Mutating a minibinder against a Sphingomicrobium DUF6265 family protein

The starting design is a 94-residue minibinder that lays several of its strands against the strands and loops of its target, a DUF6265 family protein from Sphingomicrobium.

Target sequence: MMALGLALALHSAVVIVEEAPQPIEAAAWLEGRWVGEGMGGSVEEVWSPAHGGQMVGHFTYAREGAPVFYEIMLIRPDEAGNLEFLVKHFDADFTAWEEKDEWVTFAAIPDQEYGQRLAFRGLTLVLDEEGQFTATVTMRRSDGSVSDVPFVMTRAD

Starting design: EKISIAFFKVPIKSDKDEQRVKQEKGNLSLDLIAKKNEDGNLDITATVSSPKKSETFTFTVPNEEDFEIRIFVLMPDEDDDILQQVHTLRKKKQ

Computed backbone of the complex, before any changes:
């Protein structure tokens, strides 16, 4: 969106030049440390503040006190300006799942009203009124039906 | 409840009418067959197995250029259904 200025010759008028809000600002509520459970284990998710129009985070999944895998994540606008969610995965021993130039994408959904719900194709992030953060991964059963897999977290100090 | 987790990366050649890829990750194995259909897409039959059970998924993906099918799998040990999520990565530089 381009900010437009108007010059008015004969009366008091405000010429407003403003930059469009960056889409990443809608994800600002993610900032901080979140702890919880999902997939039968314990999880931690951390997001840095927005920087350069995007946010970087990491996620750890653990069972019985030991890590199983972790992720480095990125939320950024795609070429159309809609937010996408990118992931690289690592085993507990730091071995990467993806090659250096590869990642998993949860694609942007166009025409979405961003807020305390951020939806991507296959992943939805929701902050409820009680401050609970749920990340829900959409998966499929062998019969093709959809099953949602939640990771339910609260902010930690 | 115990859940086995795997991430399979399956390279697909766009100029093949049929191809089969077998992979192992941890205690899970994948046997994937890709067949070109009448519409020019690929019909995928993917069988994921553990020592205790095996299940088969089918889905269709576009066949435009060489690409990689990525399958994230959750396989419970019990009678619960296997869950999977499929992503494709298209190579933009050829």
């Amino acid at each position: 969106m381009m900010a437009l200025g108007l010059a008015l010759a004969l009366h008091s008028a405000v010429v407003i030049v403003e930059e469009a809000p960056q889409p990443i600002e809608a994800a600002a509520w993610l900032e901080g440390r979140w702890v919880g459970e999902g997939m039968g284990g314990s999880v931690e998710e951390v997001w840095s503040p927005a920087h350069g129009g995007q946010m970087v985070g990491h996620f750890t999944y653990a069972r019985e006190g030991a890590p199983v895998f972790y992720e480095i994540m990125l939320i950024r606008p795609d070429e159309a300006g809609n937010l996408e969610f990118l992931v690289k995965h690592f085993d507990a021993d730091f071995t990467a799942w993806e090659e250096k130039d590869e990642w998993v994408t949860f694609a942007a959904i166009p025409d979405q009203e961003y807020g305390q719900r951020l939806a991507f194709r296959g992943l939805t992030l929701v902050l409820d009124e009680e401050g609970q953060f749920t990340a829900t991964v959409t998966m499929r059963r062998s019969d093709g039906s959809v099953s949602d897999v939640p990771f339910v977290m609260t902010r930690a100090d | 409840e115990k859940i086995s987790i795997a991430f399979f990366k399956v390279p697909i050649k766009s100029d093949k009418d049929e191809q089969r890829v077998k992979q192992e990750k941890g205690n899970l194995s994948l046997d994937l067959i890709a067949k070109k259909n009448e519409d020019g897409n690929l019909d995928i039959t993917a069988t994921v197995s553990s020592p205790k059970k095996s299940e088969t998924f089918t889905f269709t993906v576009p066949n435009e250029e060489d690409f990689e099918i990525r399958i994230f799998v959750l396989m419970p040990d019990e009678d619960d259904d296997i869950l999977q999520q499929v992503h494709t990565l298209r190579k933009k530089k050829q």

Binder residues Ile5, Phe7, Phe72 and Leu74 cover a nonpolar patch that includes the target's Met39, Phe69, Trp97 and Met139. Binder Lys9 and Arg70 face an acidic target loop, while the binder strand containing Leu83 through Leu89 runs from target Arg141 across to target Glu102. All structures and outcomes here are computed with a structural model, so they are plausible predictions that no measurement has checked.

1. What happens when Phe57Lys puts a charge in place of a binder ring? Prediction: The mutant is inferior by the score, and the starting design remains the parent sequence, on which the next step builds. Phe57 rests against target Arg141 and Ser142, but with lysine the binder cannot be placed reliably. Lost packing and repulsion from the arginine are both possible causes.

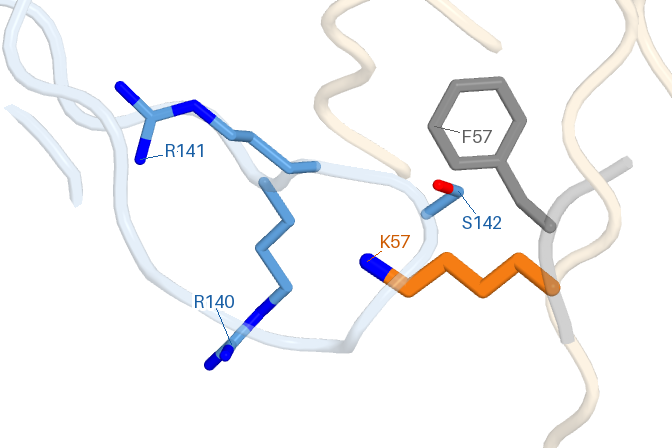
Phe57Lys, with the old side chain in gray, the new one in orange, and target Arg140, Arg141 and Ser142 in blue. Here and below, any dashes link polar atoms that lie close in one sampled model; the text follows the consensus of the predictions, so the two can differ.

2. How does the binder respond to Gln84Tyr? Prediction: It is expected to be a much stronger binder and becomes the parent sequence. Tyrosine keeps glutamine's backbone hydrogen bond to target Arg140 and adds packing against target Arg140 and Arg141. An aromatic face suits arginine's long chain and flat tip, which probably explains the gain. Nearby, binder Asp81 trades its salt bridge with target Arg141 for hydrogen bonds to target Ser142.

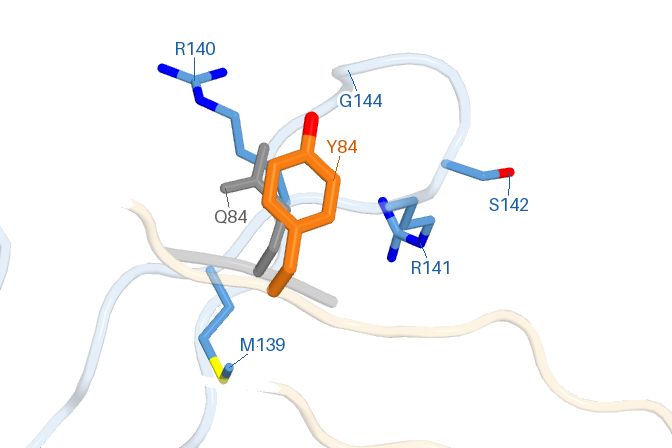
Gln84Tyr beside target Met139, Arg140, Arg141 and Ser142.

3. What do Glu68Leu and Phe72Asp do together? Prediction: The pair is superior by the score, and both mutations are carried forward. Leu68 only grazes target Glu102, but removes a negative charge from beside it. Asp72 gives up the ring's packing against target Trp97 and Met139, and binder Arg70 moves its salt bridge from target Glu102 to Glu98. Relief of repulsion may outweigh the lost packing, though neither mutation is tested alone.

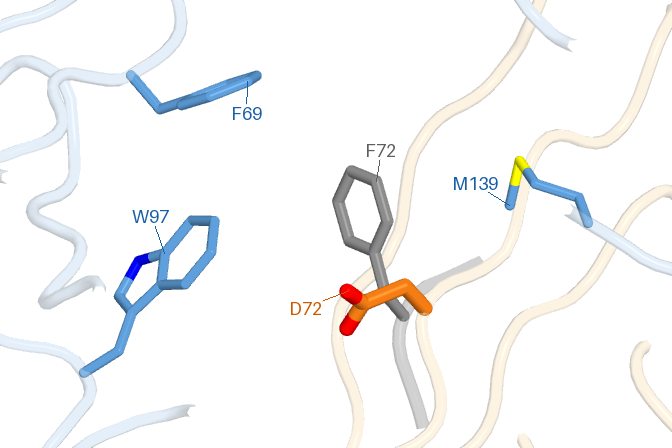
Phe72Asp among target Phe69, Trp97 and Met139.

4. What follows from Lys9Arg with Leu89Phe? Prediction: A stronger binder is expected, and both mutations join the parent sequence. Arg9 keeps lysine's hydrogen bond to the target Trp97 backbone and its salt bridge to target Glu102, and also reaches Glu99. Phe89 lies against target Glu102 and Trp103, where leucine met Glu102 and Val104. Arginine's broader charged group, the new ring, or both could be responsible.

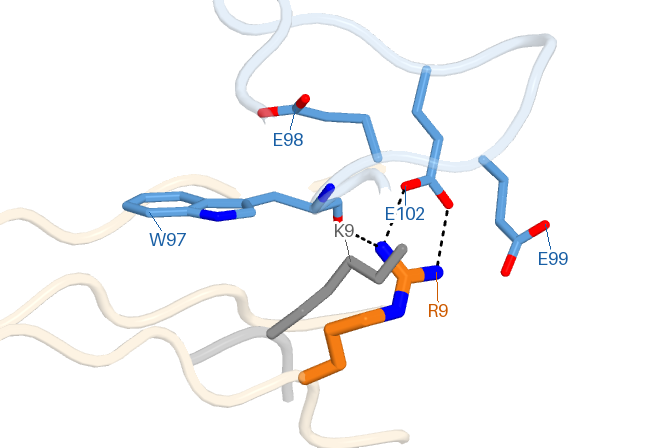
Lys9Arg facing target Trp97, Glu98, Glu99 and Glu102.

5. What if Phe89Gly removes that ring? Prediction: This design is far inferior by the score, so Phe89 stays. Glycine makes no lasting contact with the target, and the packing against target Glu102 and Trp103 disappears. The position seems to need a substantial side chain, and glycine's flexibility may also loosen the binder strand.

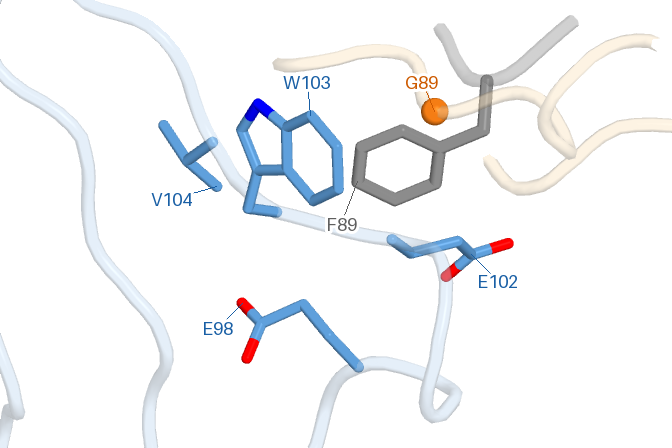
Phe89Gly near target Glu102, Trp103 and Val104.

6. How does His87Val fare on the same strand? Prediction: It is expected to be a much weaker binder and is dropped. Histidine leans on target Val104, whereas valine finds no consistent partner. Valine generally suits strands, but here it is probably too short to span the gap to the target.

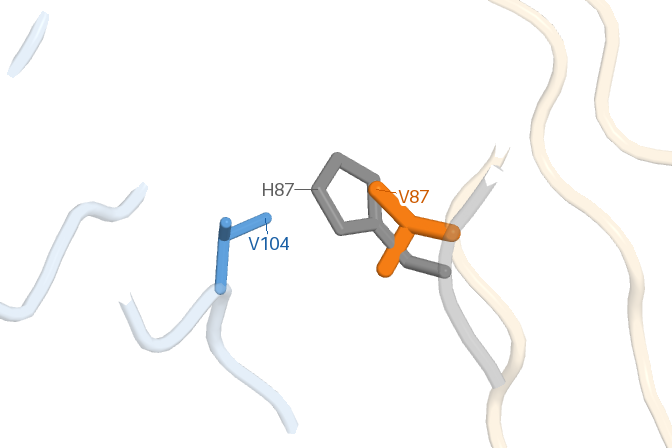
His87Val opposite target Val104.

7. What does the larger side chain of Leu83Phe bring? Prediction: By the score it is far inferior to the parent sequence. Phenylalanine keeps leucine's contacts with target Met139 and Arg141 and adds Ser147. Elsewhere, binder Ile3 loses its backbone hydrogen bond to target Arg63, and binder Arg70 stops packing against target Trp97. The ring may fit locally while disturbing how the rest of the binder sits.

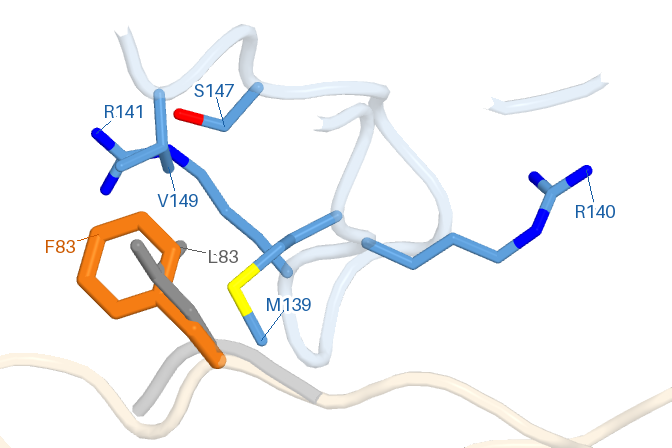
Leu83Phe among target Met139, Arg141, Ser147 and Val149.

8. And what does the smaller side chain of Leu83Val bring? Prediction: A much weaker binder is expected, and leucine is retained. Valine touches target Met139, Arg140 and Ser147 but leaves Arg141. Salt bridges from binder Arg9 to target Glu99 and from binder Lys25 to target Asp91 also go. Since larger and smaller nonpolar residues both lose ground, leucine's particular shape appears to matter.

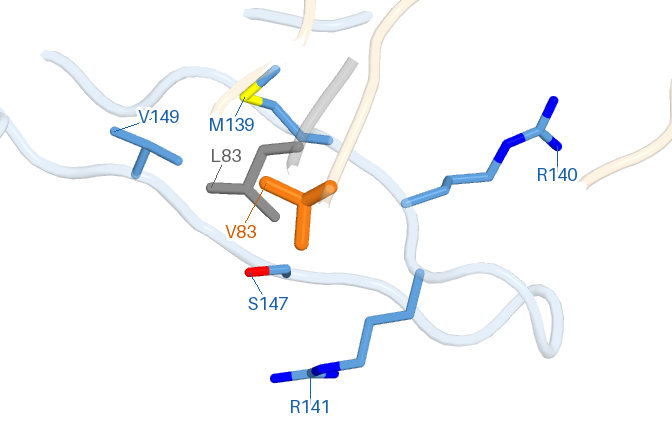
Leu83Val with target Met139, Arg140, Arg141 and Ser147.

9. What is the effect of two new aromatics, Ile5Trp and Arg9Tyr? Prediction: The result is far inferior by the score, and neither is kept. Trp5 retains isoleucine's contacts with target Met39, Tyr61 and Phe69, adding Val68 and a hydrogen bond to Tyr61. Tyr9 lies against target Trp97 and Glu98 and hydrogen-bonds to the latter, but forfeits the salt bridges to Glu99 and Glu102. Lost charge pairing is a plausible cause, though the tryptophan may contribute.

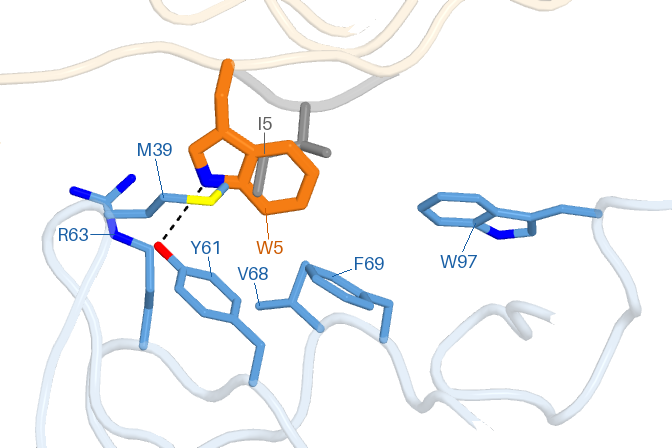
Ile5Trp among target Met39, Tyr61, Val68 and Phe69.

10. Where do Arg9His and Leu83Asp take the design? Prediction: It is expected to be a far weaker binder than the parent sequence. His9 touches target Trp97 without arginine's salt bridges. Asp83 still meets target Met139, forms a salt bridge with Arg141 and hydrogen-bonds to Ser147, while the whole binder shifts position. The new polar contacts apparently cannot replace what is lost, but the cost cannot be assigned to either mutation.

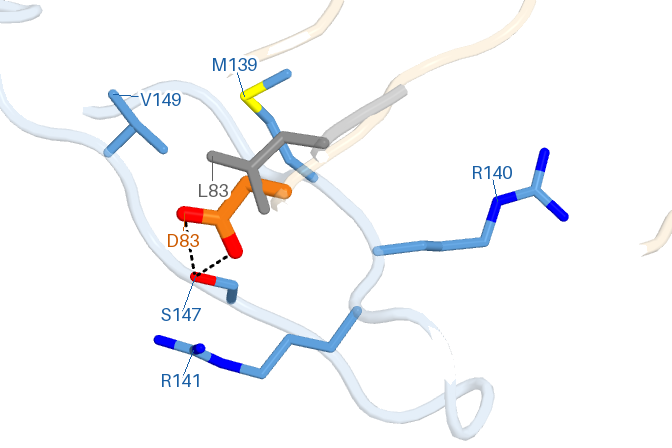
Leu83Asp beside target Met139, Arg141 and Ser147.

11. What if Arg9Lys and Leu68Glu bring back two starting residues? Prediction: The reversal is far inferior by the score and is set aside. Lys9 makes the same kinds of contact as arginine with target Trp97, Glu99 and Glu102, while Glu68 again puts a negative charge near target Glu102. Renewed repulsion is the more visible explanation and agrees with step 3, although this pair does not isolate it.

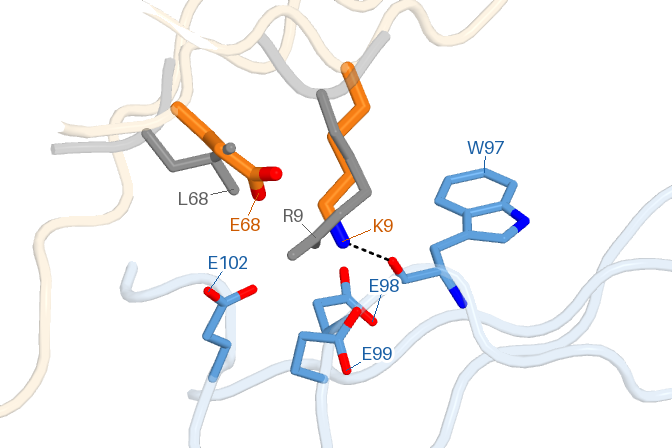
Arg9Lys and Leu68Glu with target Trp97, Glu98, Glu99 and Glu102.

12. How does Gln85Phe, an exchange of amide for ring, turn out? Prediction: The mutant is expected to be a much weaker binder, so Gln85 remains. Phenylalanine keeps the contact with target Met139 and adds Phe106, but loses glutamine's hydrogen bond to the target Thr138 backbone. Binder Arg9 also loses its salt bridge to target Glu102. Extra nonpolar contact seems a poor trade for a polar partner to the target backbone.

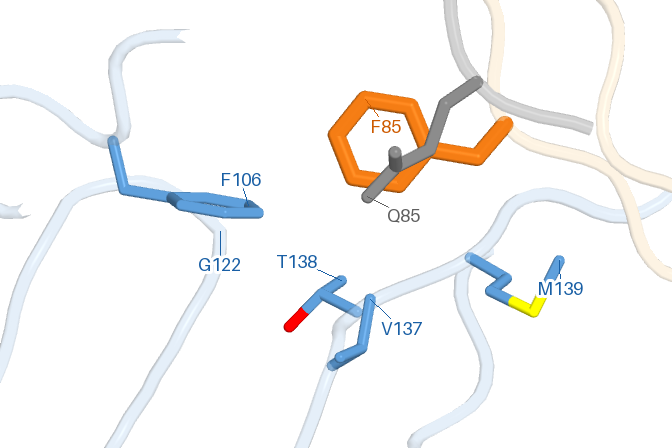
Gln85Phe near target Phe106, Thr138 and Met139.

13. What does Arg9Asn do by itself? Prediction: It is far inferior by the score, and Arg9 stays. The short, neutral asparagine merely brushes target Trp97, losing the hydrogen bond to that backbone and the salt bridges to target Glu99 and Glu102. As a single mutation, this is the clearest sign that the acidic loop favors a long, positive partner.

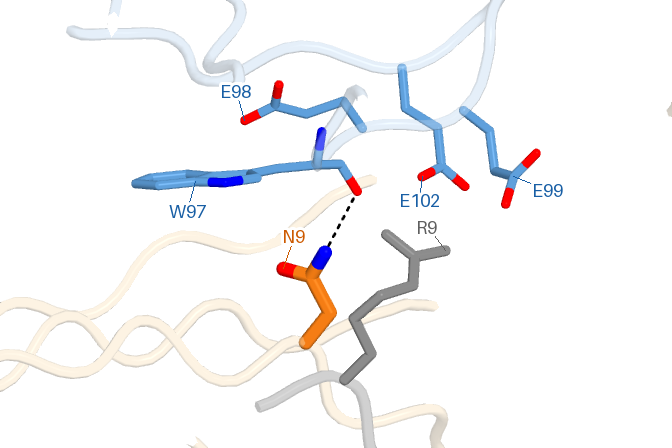
Arg9Asn facing target Trp97, Glu99 and Glu102.

14. What comes of pairing Asp81Gln with Leu83Tyr? Prediction: A far weaker binder is expected, leaving the parent sequence unchanged. Where aspartate hardly reaches the target, Gln81 contacts target Arg141 and hydrogen-bonds to Ser142 and Asp143. Tyr83 keeps target Met139 and Arg141 and adds Ser147. These richer contacts do not explain the result, though it echoes that of the ring at binder position 83 in step 7.

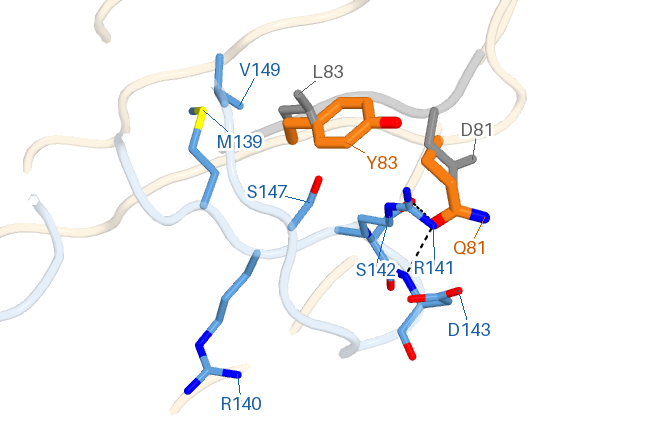
Leu83Tyr and Asp81Gln with target Met139, Arg141, Ser142, Asp143 and Ser147.

15. How do Thr56Ser and His87Ala compare with the parent sequence? Prediction: Together they are far inferior by the score, and both are discarded. Binder position 56 only skims target Ser142 with either residue, while Ala87 loses histidine's contact with target Val104. Given step 6, the shortening at binder position 87 is the likelier cause, although an effect of serine cannot be excluded.

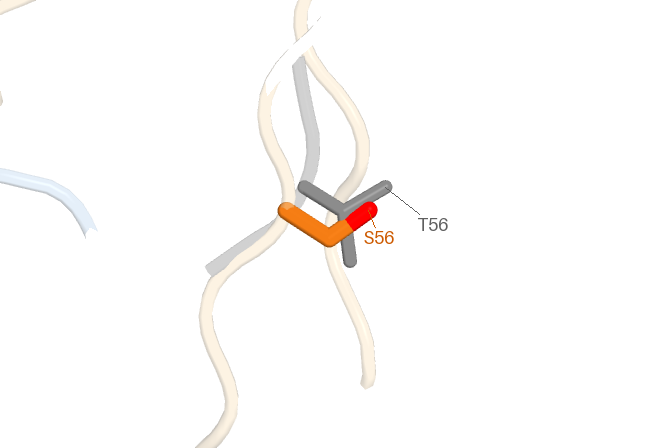
Thr56Ser, with no target residue near enough to be drawn.

16. What happens with Arg70Val and Asp81Tyr? Prediction: This is expected to be a much weaker binder and is not carried forward. In the parent sequence, Arg70 lies along target Trp97, hydrogen-bonds to its backbone and pairs with target Glu98, while Asp81 makes only glancing contact. The mutant has no dependable placement, so its contacts cannot be read. Losing the arginine's interactions could account for this, but the tyrosine is never tested separately.

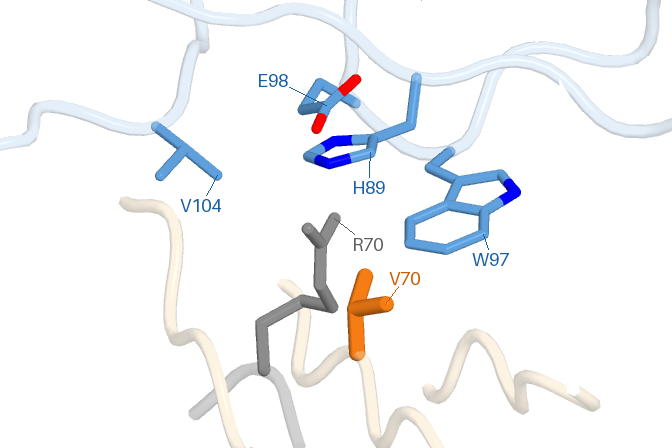
Arg70Val near target His89, Trp97, Glu98 and Val104.

17. What about Leu68His combined with Gln85Trp? Prediction: The combination is inferior by the score, and the parent sequence stands. His68 gives up leucine's faint contact with target Glu102. Trp85 sits against target Phe106 and Met139 without the hydrogen bond to Thr138, and binder Arg9 loses its bonds to the target Trp97 backbone and Glu99. The resemblance to step 12 suggests a cost at binder position 85, though either mutation may contribute.

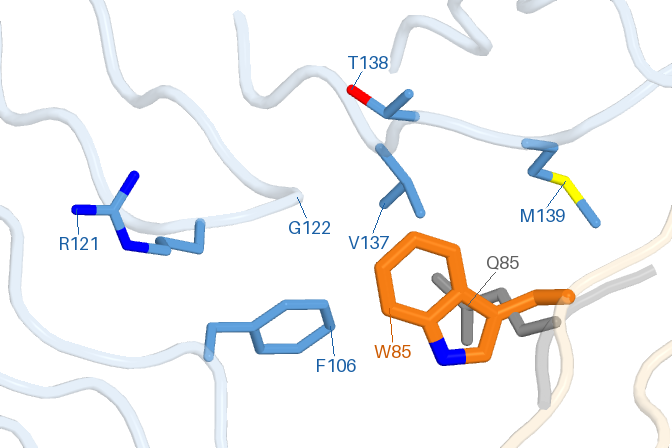
Gln85Trp beside target Phe106, Thr138 and Met139.

18. What results when Ile5Val shrinks one side chain and Phe7Trp enlarges its neighbor? Prediction: The design is about level by the score, and the parent sequence is kept. Val5 leaves target Met39 and Tyr61 for Val68 and Trp97 while keeping Phe69. Trp7 stays against target Trp97, adds Asp91 and Ala96, and hydrogen-bonds to Asp91. This patch may accept different nonpolar arrangements, or the two effects may cancel.

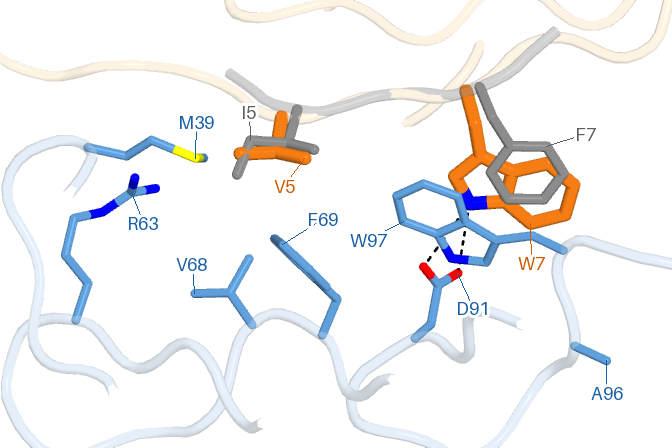
Ile5Val and Phe7Trp among target Val68, Phe69, Asp91, Ala96 and Trp97.

The best design overall comes from step 4 and carries Lys9Arg, Glu68Leu, Phe72Asp, Gln84Tyr and Leu89Phe. It is expected to be a far stronger binder than the starting design, and its interface is modelled with confidence.

Final design: EKISIAFFRVPIKSDKDEQRVKQEKGNLSLDLIAKKNEDGNLDITATVSSPKKSETFTFTVPNEEDFLIRIDVLMPDEDDDILYQVHTFRKKKQ

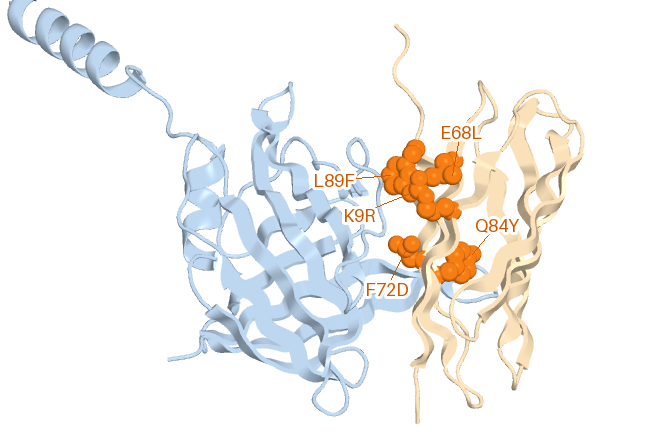
The whole final complex, with the target in pale blue, the binder in pale orange, and side chains that differ from the start as orange spheres.

What, then, does this target want from a binder? At the target's acidic loop of Glu98, Glu99 and Glu102, the predictions favor long, positive side chains at binder position 9 and probably 70, with an uncharged residue at 68. Along the binder strand from 83 to 89, they favor leucine at 83 against target Met139, tyrosine at 84 against target Arg140 and Arg141, glutamine at 85 bonding to the target backbone, histidine at 87 reaching target Val104, and a bulky residue at 89. Nonpolar residues at binder positions 5 and 7 cover target Phe69 and Trp97 with some apparent latitude.

The predictions argue against lysine at binder position 57, removing the charge at 9, resizing Leu83, placing a ring at 85, or trimming 87 or 89, and less directly against an acid at 68. Several variants gain local contacts and still fall behind, so each new contact has to be weighed against what it displaces.